Minibinder design against a YdhG-like domain-containing protein

A loop tyrosine stood out at the site on this target, a YdhG-like domain-containing protein from Actinomycetota, because the starting binder's third helix gathered around its ring. Beside it lay a hydrophobic patch bordered by arginines. All structures and binding changes described here came from a computational model that assessed predicted interfaces, and none was measured.

Target sequence: MARDEVDAYLAAVPEPQRGTLMIVRARILDVLHDPEDSLTGRQPEECITYGIPTVKVEGRSIAGYAAYTRHCSYFPMSGAVLGKLEAELVGYITSRGTLRFAVDAPLSAELVRQLVRARQQDVLARGR

Starting binder, 73 residues: NKKKKKKKVGASAEKRLYDLEDYDDGIVNGQNVAIDLMEDNFEKGLKLLKKVRDEASGKTKEIIQEAIELLEQ

Backbone model:
Amino acid sequence: MARDEVDAYLAAVPEPQRGTLMIVRARILDVLHDPEDSLTGRQPEECITYGIPTVKVEGRSIAGYAAYTRHCSYFPMSGAVLGKLEAELVGYITSRGTLRFAVDAPLSAELVRQLVRARQQDVLARGR
Amino acid sequence: NKKKKKKKVGASAEKRLYDLEDYDDGIVNGQNVAIDLMEDNFEKGLKLLKKVRDEASGKTKEIIQEAIELLEQ
Repeated sequence: MARDEVDAYLAAVPEPQRGTLMIVRARILDVLHDPEDSLTGRQPEECITYGIPTVKVEGRSIAGYAAYTRHCSYFPMSGAVLGKLEAELVGYITSRGTLRFAVDAPLSAELVRQLVRARQQDVLARGR
Repeated sequence: NKKKKKKKVGASAEKRLYDLEDYDDGIVNGQNVAIDLMEDNFEKGLKLLKKVRDEASGKTKEIIQEAIELLEQ
């Protein structure tokens, strides 16, 4: 199962990144399983894409995350997502497609909710 | 002579094509992962970006190739 590959990725990640990413993973899935926050009502799927854990809904990437030596990253899957959340992202290091966070400071549940909802809105708005 | 192309408005516009989700989401995600990985390990990130280029086509491939050339200067 593709989720087994995500489990294997996380098992190979050293602490503290592993615990941090397990929290972020759970928060992404909580949003997509919550009827108030899942905009499609469809089940999320986990896989590895280009070497990193990725969460998809109906074949469309919603979020990805990764551990590196000195930081963790969240991939919002569209530059439009980060642009909608500029105020909420003050204090984070961002690029066009990446949000970085400290190896021992998981993204908050509210921020993850905002990121995942914004991506779902982006996907629905494009009709793709 | 590449410096004479300081006005990369056209190339910059084509580079922004990877923000469009009319093409493969996987290619755009791969670009972002590679760029982020380069800050941790430049050689591994560049290798991943070349793999993403090889899987891309059309203008997306050209844009990625231009980025690789800039990174290798």

That tyrosine, Tyr50, lay against binder Leu48, Val52 and Glu55, and hydrogen-bonded to the glutamate. The binder's second helix supplied most of the remaining interface, placing Val33 on target Ile52 and Phe75, Asp25 by target Arg60 and Arg119, and Asp36, Glu39 and Asp40 around target Tyr68 and Arg100. Each design was made from, and compared with, the best one so far, called the template.

Design 1. D22T with I27F was predicted to make the binder less potent than the starting template. Binder Asp22, in a loop, had made no lasting contact, and Ile27 had only grazed target Tyr50. The mutant could not be placed reliably on the target, and those sparse contacts did not explain why.

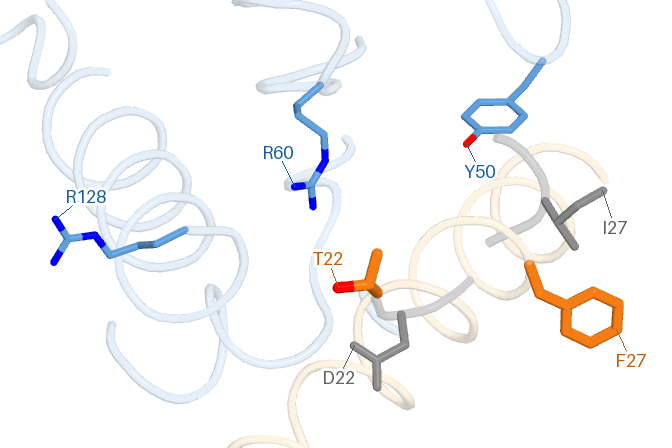
D22T and I27F near target Tyr50, Arg60 and Arg128, with old side chains in gray, new ones in orange and target residues in blue. Throughout, dashed lines are the polar contacts of just the one model drawn; the text follows the consensus of the predictions, so the two can differ.

Design 2. What V33I and E39D produced in the model was much tighter binding, and this became the template. Binder Ile33 kept valine's contacts with target Ile52 and Phe75 and also reached Tyr50, while the shorter Asp39 retained the salt bridge to target Arg100. Isoleucine's extra carbon may have filled the hydrophobic patch better, but the binder also shifted, and neither mutation was tried alone.

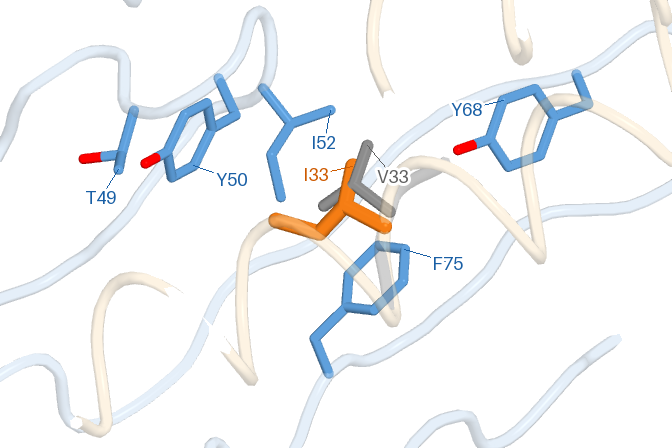
V33I among target Tyr50, Ile52, Tyr68 and Phe75.

Design 3. When the binder took on D36G and E55K, its predicted engagement was severely impaired. Binder Asp36 had hydrogen-bonded to target Tyr68 and Ser73 and paired with Arg100, and Glu55 had hydrogen-bonded to target Tyr50. No dependable complex emerged. Glycine offers no side chain and tends to loosen helices, while lysine reversed a charge, so either could have been responsible.

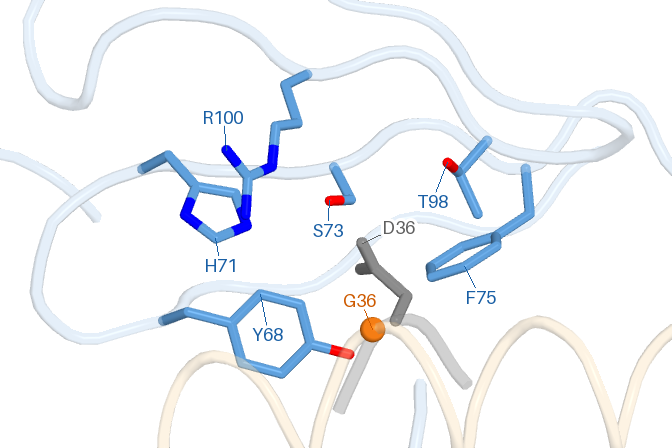
D36G with target Tyr68, Ser73, Phe75 and Arg100.

Design 4. N29V and D39A rendered the binder less potent in the prediction. Binder Val29 kept asparagine's contact with target Met77 and added Thr49, but Ala39 gave up the salt bridge to target Arg100. Binder Asp40 also lost a hydrogen bond to target Thr69. These losses apparently outweighed a new salt bridge from binder Asp22 to target Arg126.

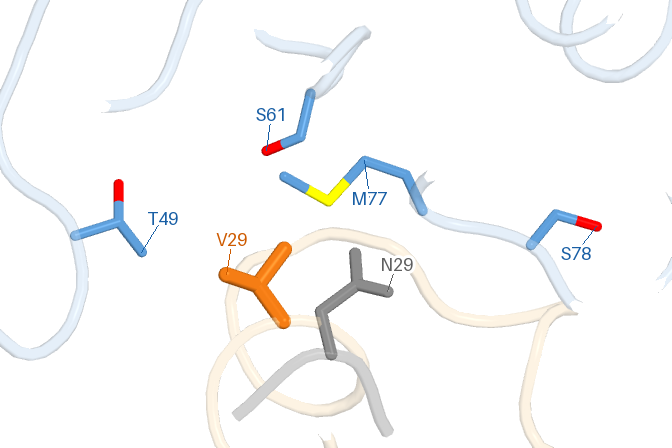
N29V beside target Thr49, Ser61, Met77 and Ser78.

Design 5. D39E with E55N produced far weaker computed binding, with no trustworthy placement of the binder. Asp39 had paired with target Arg100, but so had glutamate in the starting binder. That cast some suspicion on binder Asn55, perhaps too short to hold target Tyr50 as Glu55 had, although the effects were not separated.

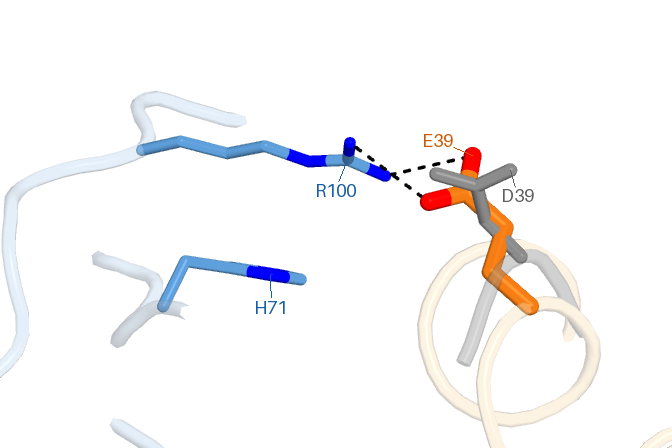
D39E next to target His71 and Arg100.

Design 6. With I33T and D36H, engagement was expected to be greatly impaired, and the model settled on no clear arrangement. Threonine put a hydroxyl where binder Ile33 had met target Tyr50, Ile52 and Phe75. Histidine put a bulky ring where binder Asp36 had paired with target Arg100. Both were plausible mismatches.

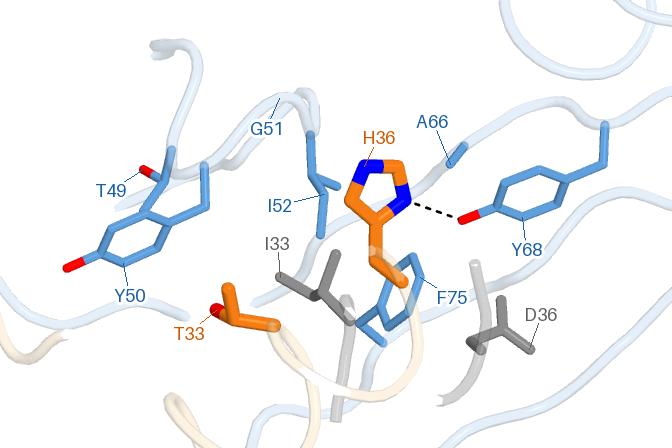
I33T and D36H with target Tyr50, Ile52, Tyr68 and Phe75.

Design 7. Y18Q and E55F were predicted to leave the binder far less potent than the template. Binder Tyr18 had only brushed target Ser95 and Arg96, whereas Glu55 had made a hydrogen bond to target Tyr50 that phenylalanine cannot supply. That loss may have mattered, but the mutant's position was too uncertain to show new contacts.

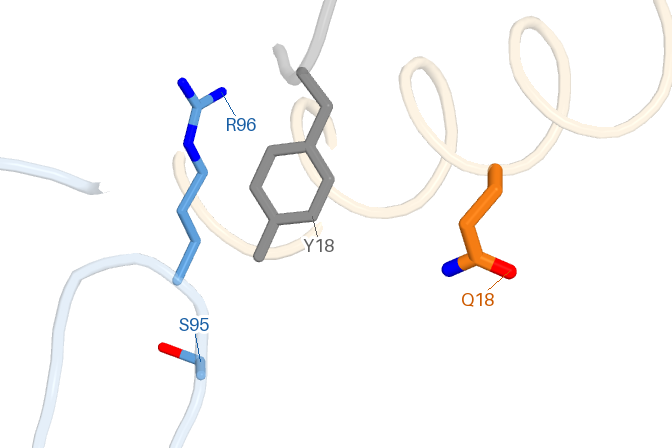
Y18Q, laid onto the template's pose, near target Ser95 and Arg96.

Design 8. What Y18F and D22E produced was essentially unaltered predicted binding, so the template stayed. Binder Phe18 rested on target Arg96 more fully than tyrosine had. Binder Glu22, unlike the unengaged aspartate, formed a salt bridge with target Arg126 and a hydrogen bond to the Gly79 backbone. Added contacts thus did not guarantee a better design.

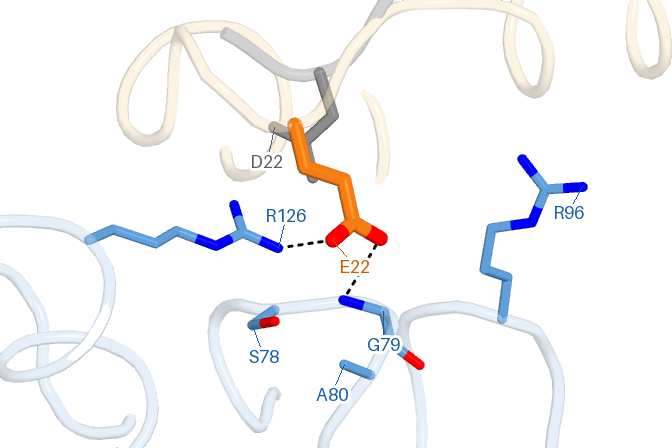
D22E with target Ser78, Gly79, Arg96 and Arg126.

Design 9. Once the binder carried N29R and D40K, its modelled engagement was badly impaired and its placement unresolved. Binder Asn29 had lain against target Met77, and Asp40 had hydrogen-bonded to the side chain and backbone of target Thr69. The new positive charges were probably unwelcome on this arginine-rich surface.

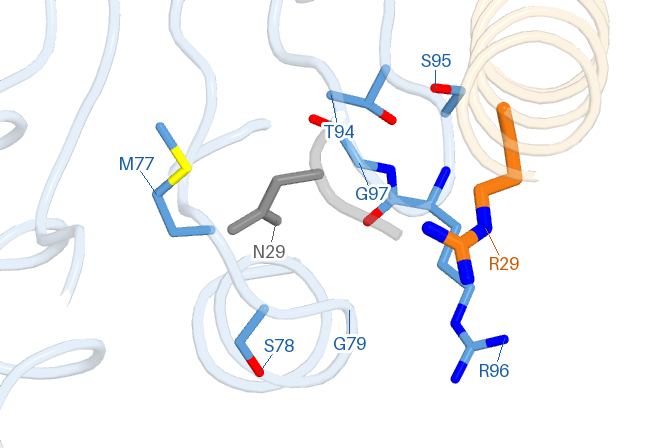
N29R, laid onto the template's pose, near target Met77, Ser78 and Arg96.

Design 10. D40N alone rendered the binder less potent in the model. Binder Asn40 still leaned on target Tyr68 but lost the hydrogen bonds to Thr69, and binder Leu37 came away from Tyr68. A new hydrogen bond from binder Tyr18 to target Ser95 did not compensate. Since asparagine nearly matches aspartate in size, the carboxylate itself seemed to matter.

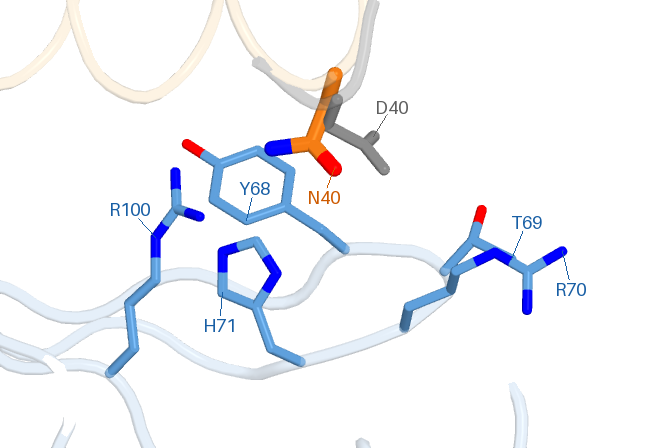
D40N beside target Tyr68, Thr69 and Arg70.

Design 11. D25E with G26D produced tighter predicted binding, and both were carried forward. Binder Glu25 kept the salt bridges to target Arg60 and Arg119. Binder Asp26 skimmed target Tyr50, as glycine had, and now Ser61 too. Longer reach, added negative charge or a steadier helix without glycine might have helped, but the contacts changed too little to say.

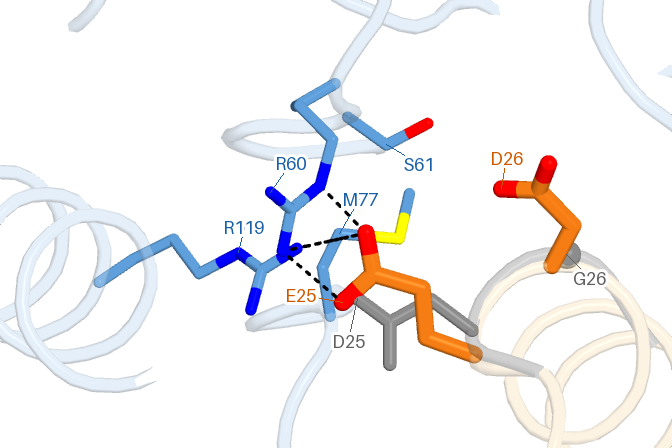
D25E and G26D with target Arg60, Ser61, Met77 and Arg119.

Design 12. When the binder took on M38I, its computed engagement was greatly enhanced, making this the template. Neither methionine nor isoleucine at this second-helix position touched the target consistently. In the binder's first helix, however, Glu14 gained contact with target Arg96 and a hydrogen bond to the Gly97 backbone, and Tyr18 reached target Ser78. Binder Asn32 meanwhile eased off Gly97. Isoleucine may have acted indirectly, by altering how the binder's helices sat together.

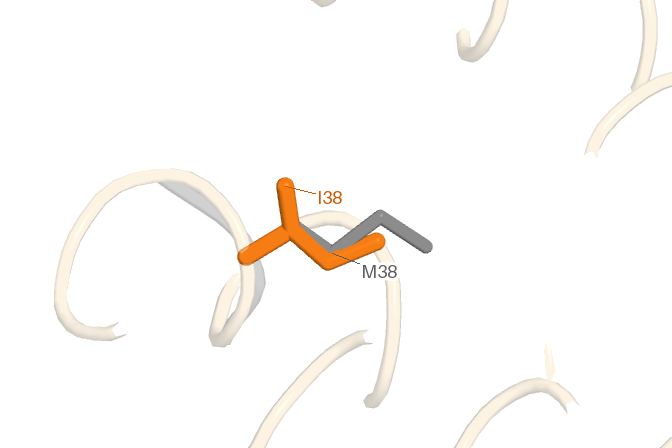
M38I, with no target residue close enough to draw.

Design 13. K15E and Q31A were predicted to make the binder less potent than the new template. Neither position held the target before or after mutation. Yet binder Glu14 lost target Arg96 and Gly97, Tyr18 left target Ser78, and Asn32 returned to target Gly97. This reversal suggested that the first helix's placement depended on residues outside the interface.

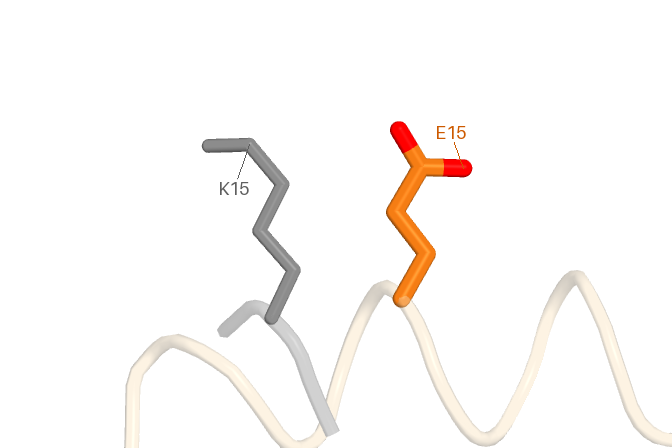
K15E, with the old binder laid onto the new pose and no target residue within drawing range.

Design 14. What L37I and D40K produced was much weaker modelled binding, without a credible bound structure. Binder Leu37 and Asp40 had both rested on target Tyr68, and lysine could not accept hydrogen bonds from target Thr69 as aspartate could. This agreed with the earlier mutations at position 40, though the branched Ile37 may have contributed.

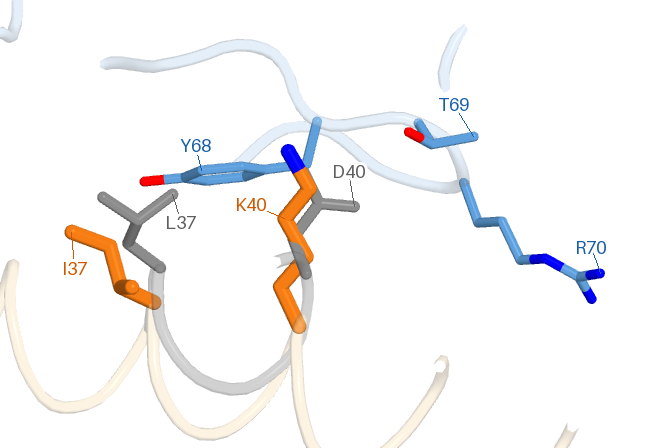
L37I and D40K near target Tyr68, Thr69 and Arg70.

Design 15. With E14K, the binder's engagement was expected to be sharply impaired. Binder Glu14 had held target Arg96 and the Gly97 backbone, whereas Lys14 found no stable partner, perhaps repelled by the arginine. Binder Tyr18 also left target Ser78 and Gly79, and Lys51 left target Tyr50. A salt bridge gained between binder Asp22 and target Arg126 did not offset this.

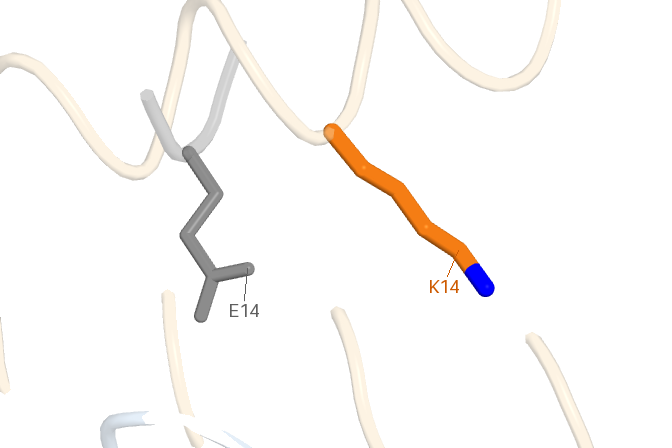
E14K, with the old binder laid onto the new pose and no target residue near enough to show.

Design 16. G30I and D36S rendered the binder far less potent in the prediction. Binder Ile30 pressed on target Tyr50, which glycine had scarcely reached, and may have crowded out binder Lys51 and Glu55, since both lost that ring. Binder Ser36 still touched target Tyr68 and Phe75 but lacked aspartate's hydrogen bonds and its salt bridge to Arg100.

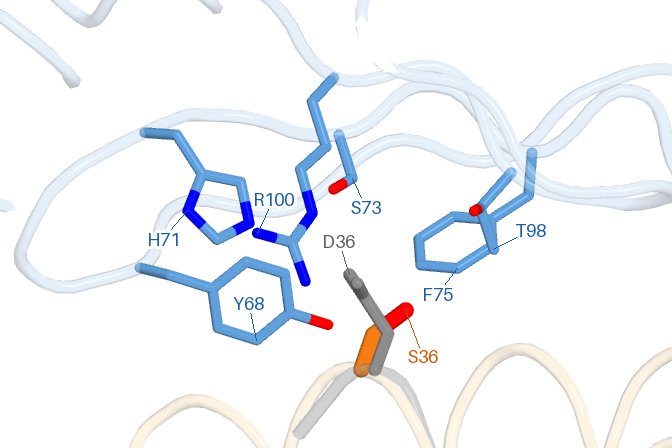
D36S among target Tyr68, Ser73, Phe75 and Arg100.

Design 17. E25M with E55L produced far weaker computed binding. Binder Met25 exchanged salt bridges to target Arg60, Arg119 and Arg126 for contact with Ser78, while Leu55 stayed on target Tyr50 without the hydrogen bond. Binder Asp26 now bonded to that tyrosine, but Glu14 lost target Arg96 and Gly97. Nonpolar contact appeared a poor substitute for the carboxylates.

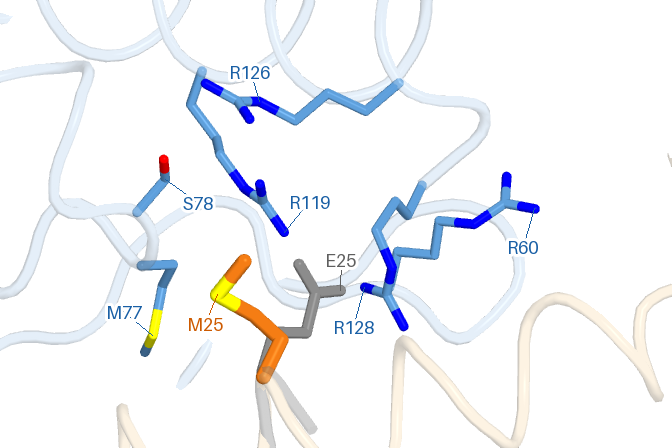
E25M with target Arg60, Ser78, Arg119 and Arg126.

Design 18. When the binder took on N32V, its predicted engagement was heavily impaired, and its position on the target became uncertain. Binder Asn32 had only lightly touched target Phe75, Gly97 and Thr98, so its contacts did not account for the size of the loss. Valine's branched side chain may have suited the helix poorly.

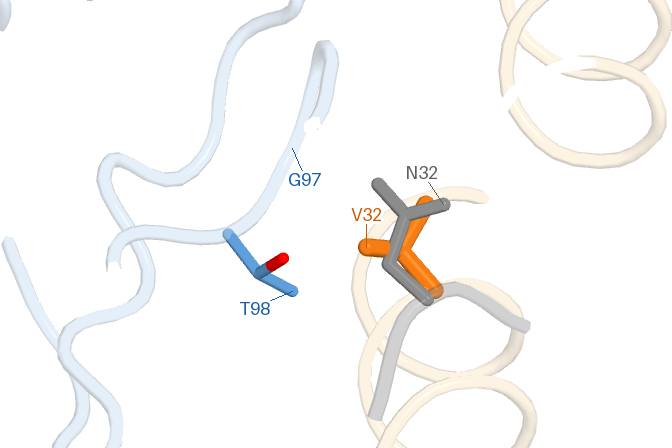
N32V beside target Gly97 and Thr98.

The best binder overall was design 12, which carried D25E, G26D, V33I, M38I and E39D. It was predicted to bind far better than the starting binder, and its interface was modelled with confidence.

Final binder: NKKKKKKKVGASAEKRLYDLEDYDEDIVNGQNIAIDLIDDNFEKGLKLLKKVRDEASGKTKEIIQEAIELLEQ

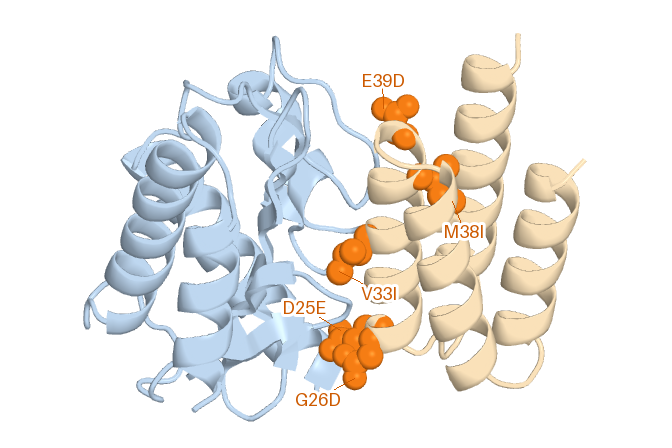
The final complex, with the target in pale blue, the binder in pale orange and side chains that differ from the start as orange spheres.

The predictions favored a binder with acidic side chains around a hydrophobic center. On its second helix, Ile33 covered target Tyr50, Ile52 and Phe75, and Leu37 met target Tyr68. Carboxylates were preferred at binder position 36 for target Tyr68, Ser73 and Arg100, at 39 for Arg100, at 40 for Thr69, and at 25 for Arg60, Arg119 and Arg126. On the flanking helices, binder Glu14 held target Arg96 and Gly97 with an aromatic residue at 18 alongside, and Glu55 hydrogen-bonded to target Tyr50 amid binder Leu48, Lys51 and Val52.

Single mutations supported binder Glu14, Asn32, Asp40 and the noncontacting Ile38, while the other preferences rested on paired mutations or contacts alone. The predictions disfavored designs that brought positive charge toward the target's arginines, neutralized the interface acids, or disturbed the contacts around target Tyr50 or those of the binder's first helix, even when new contacts appeared elsewhere.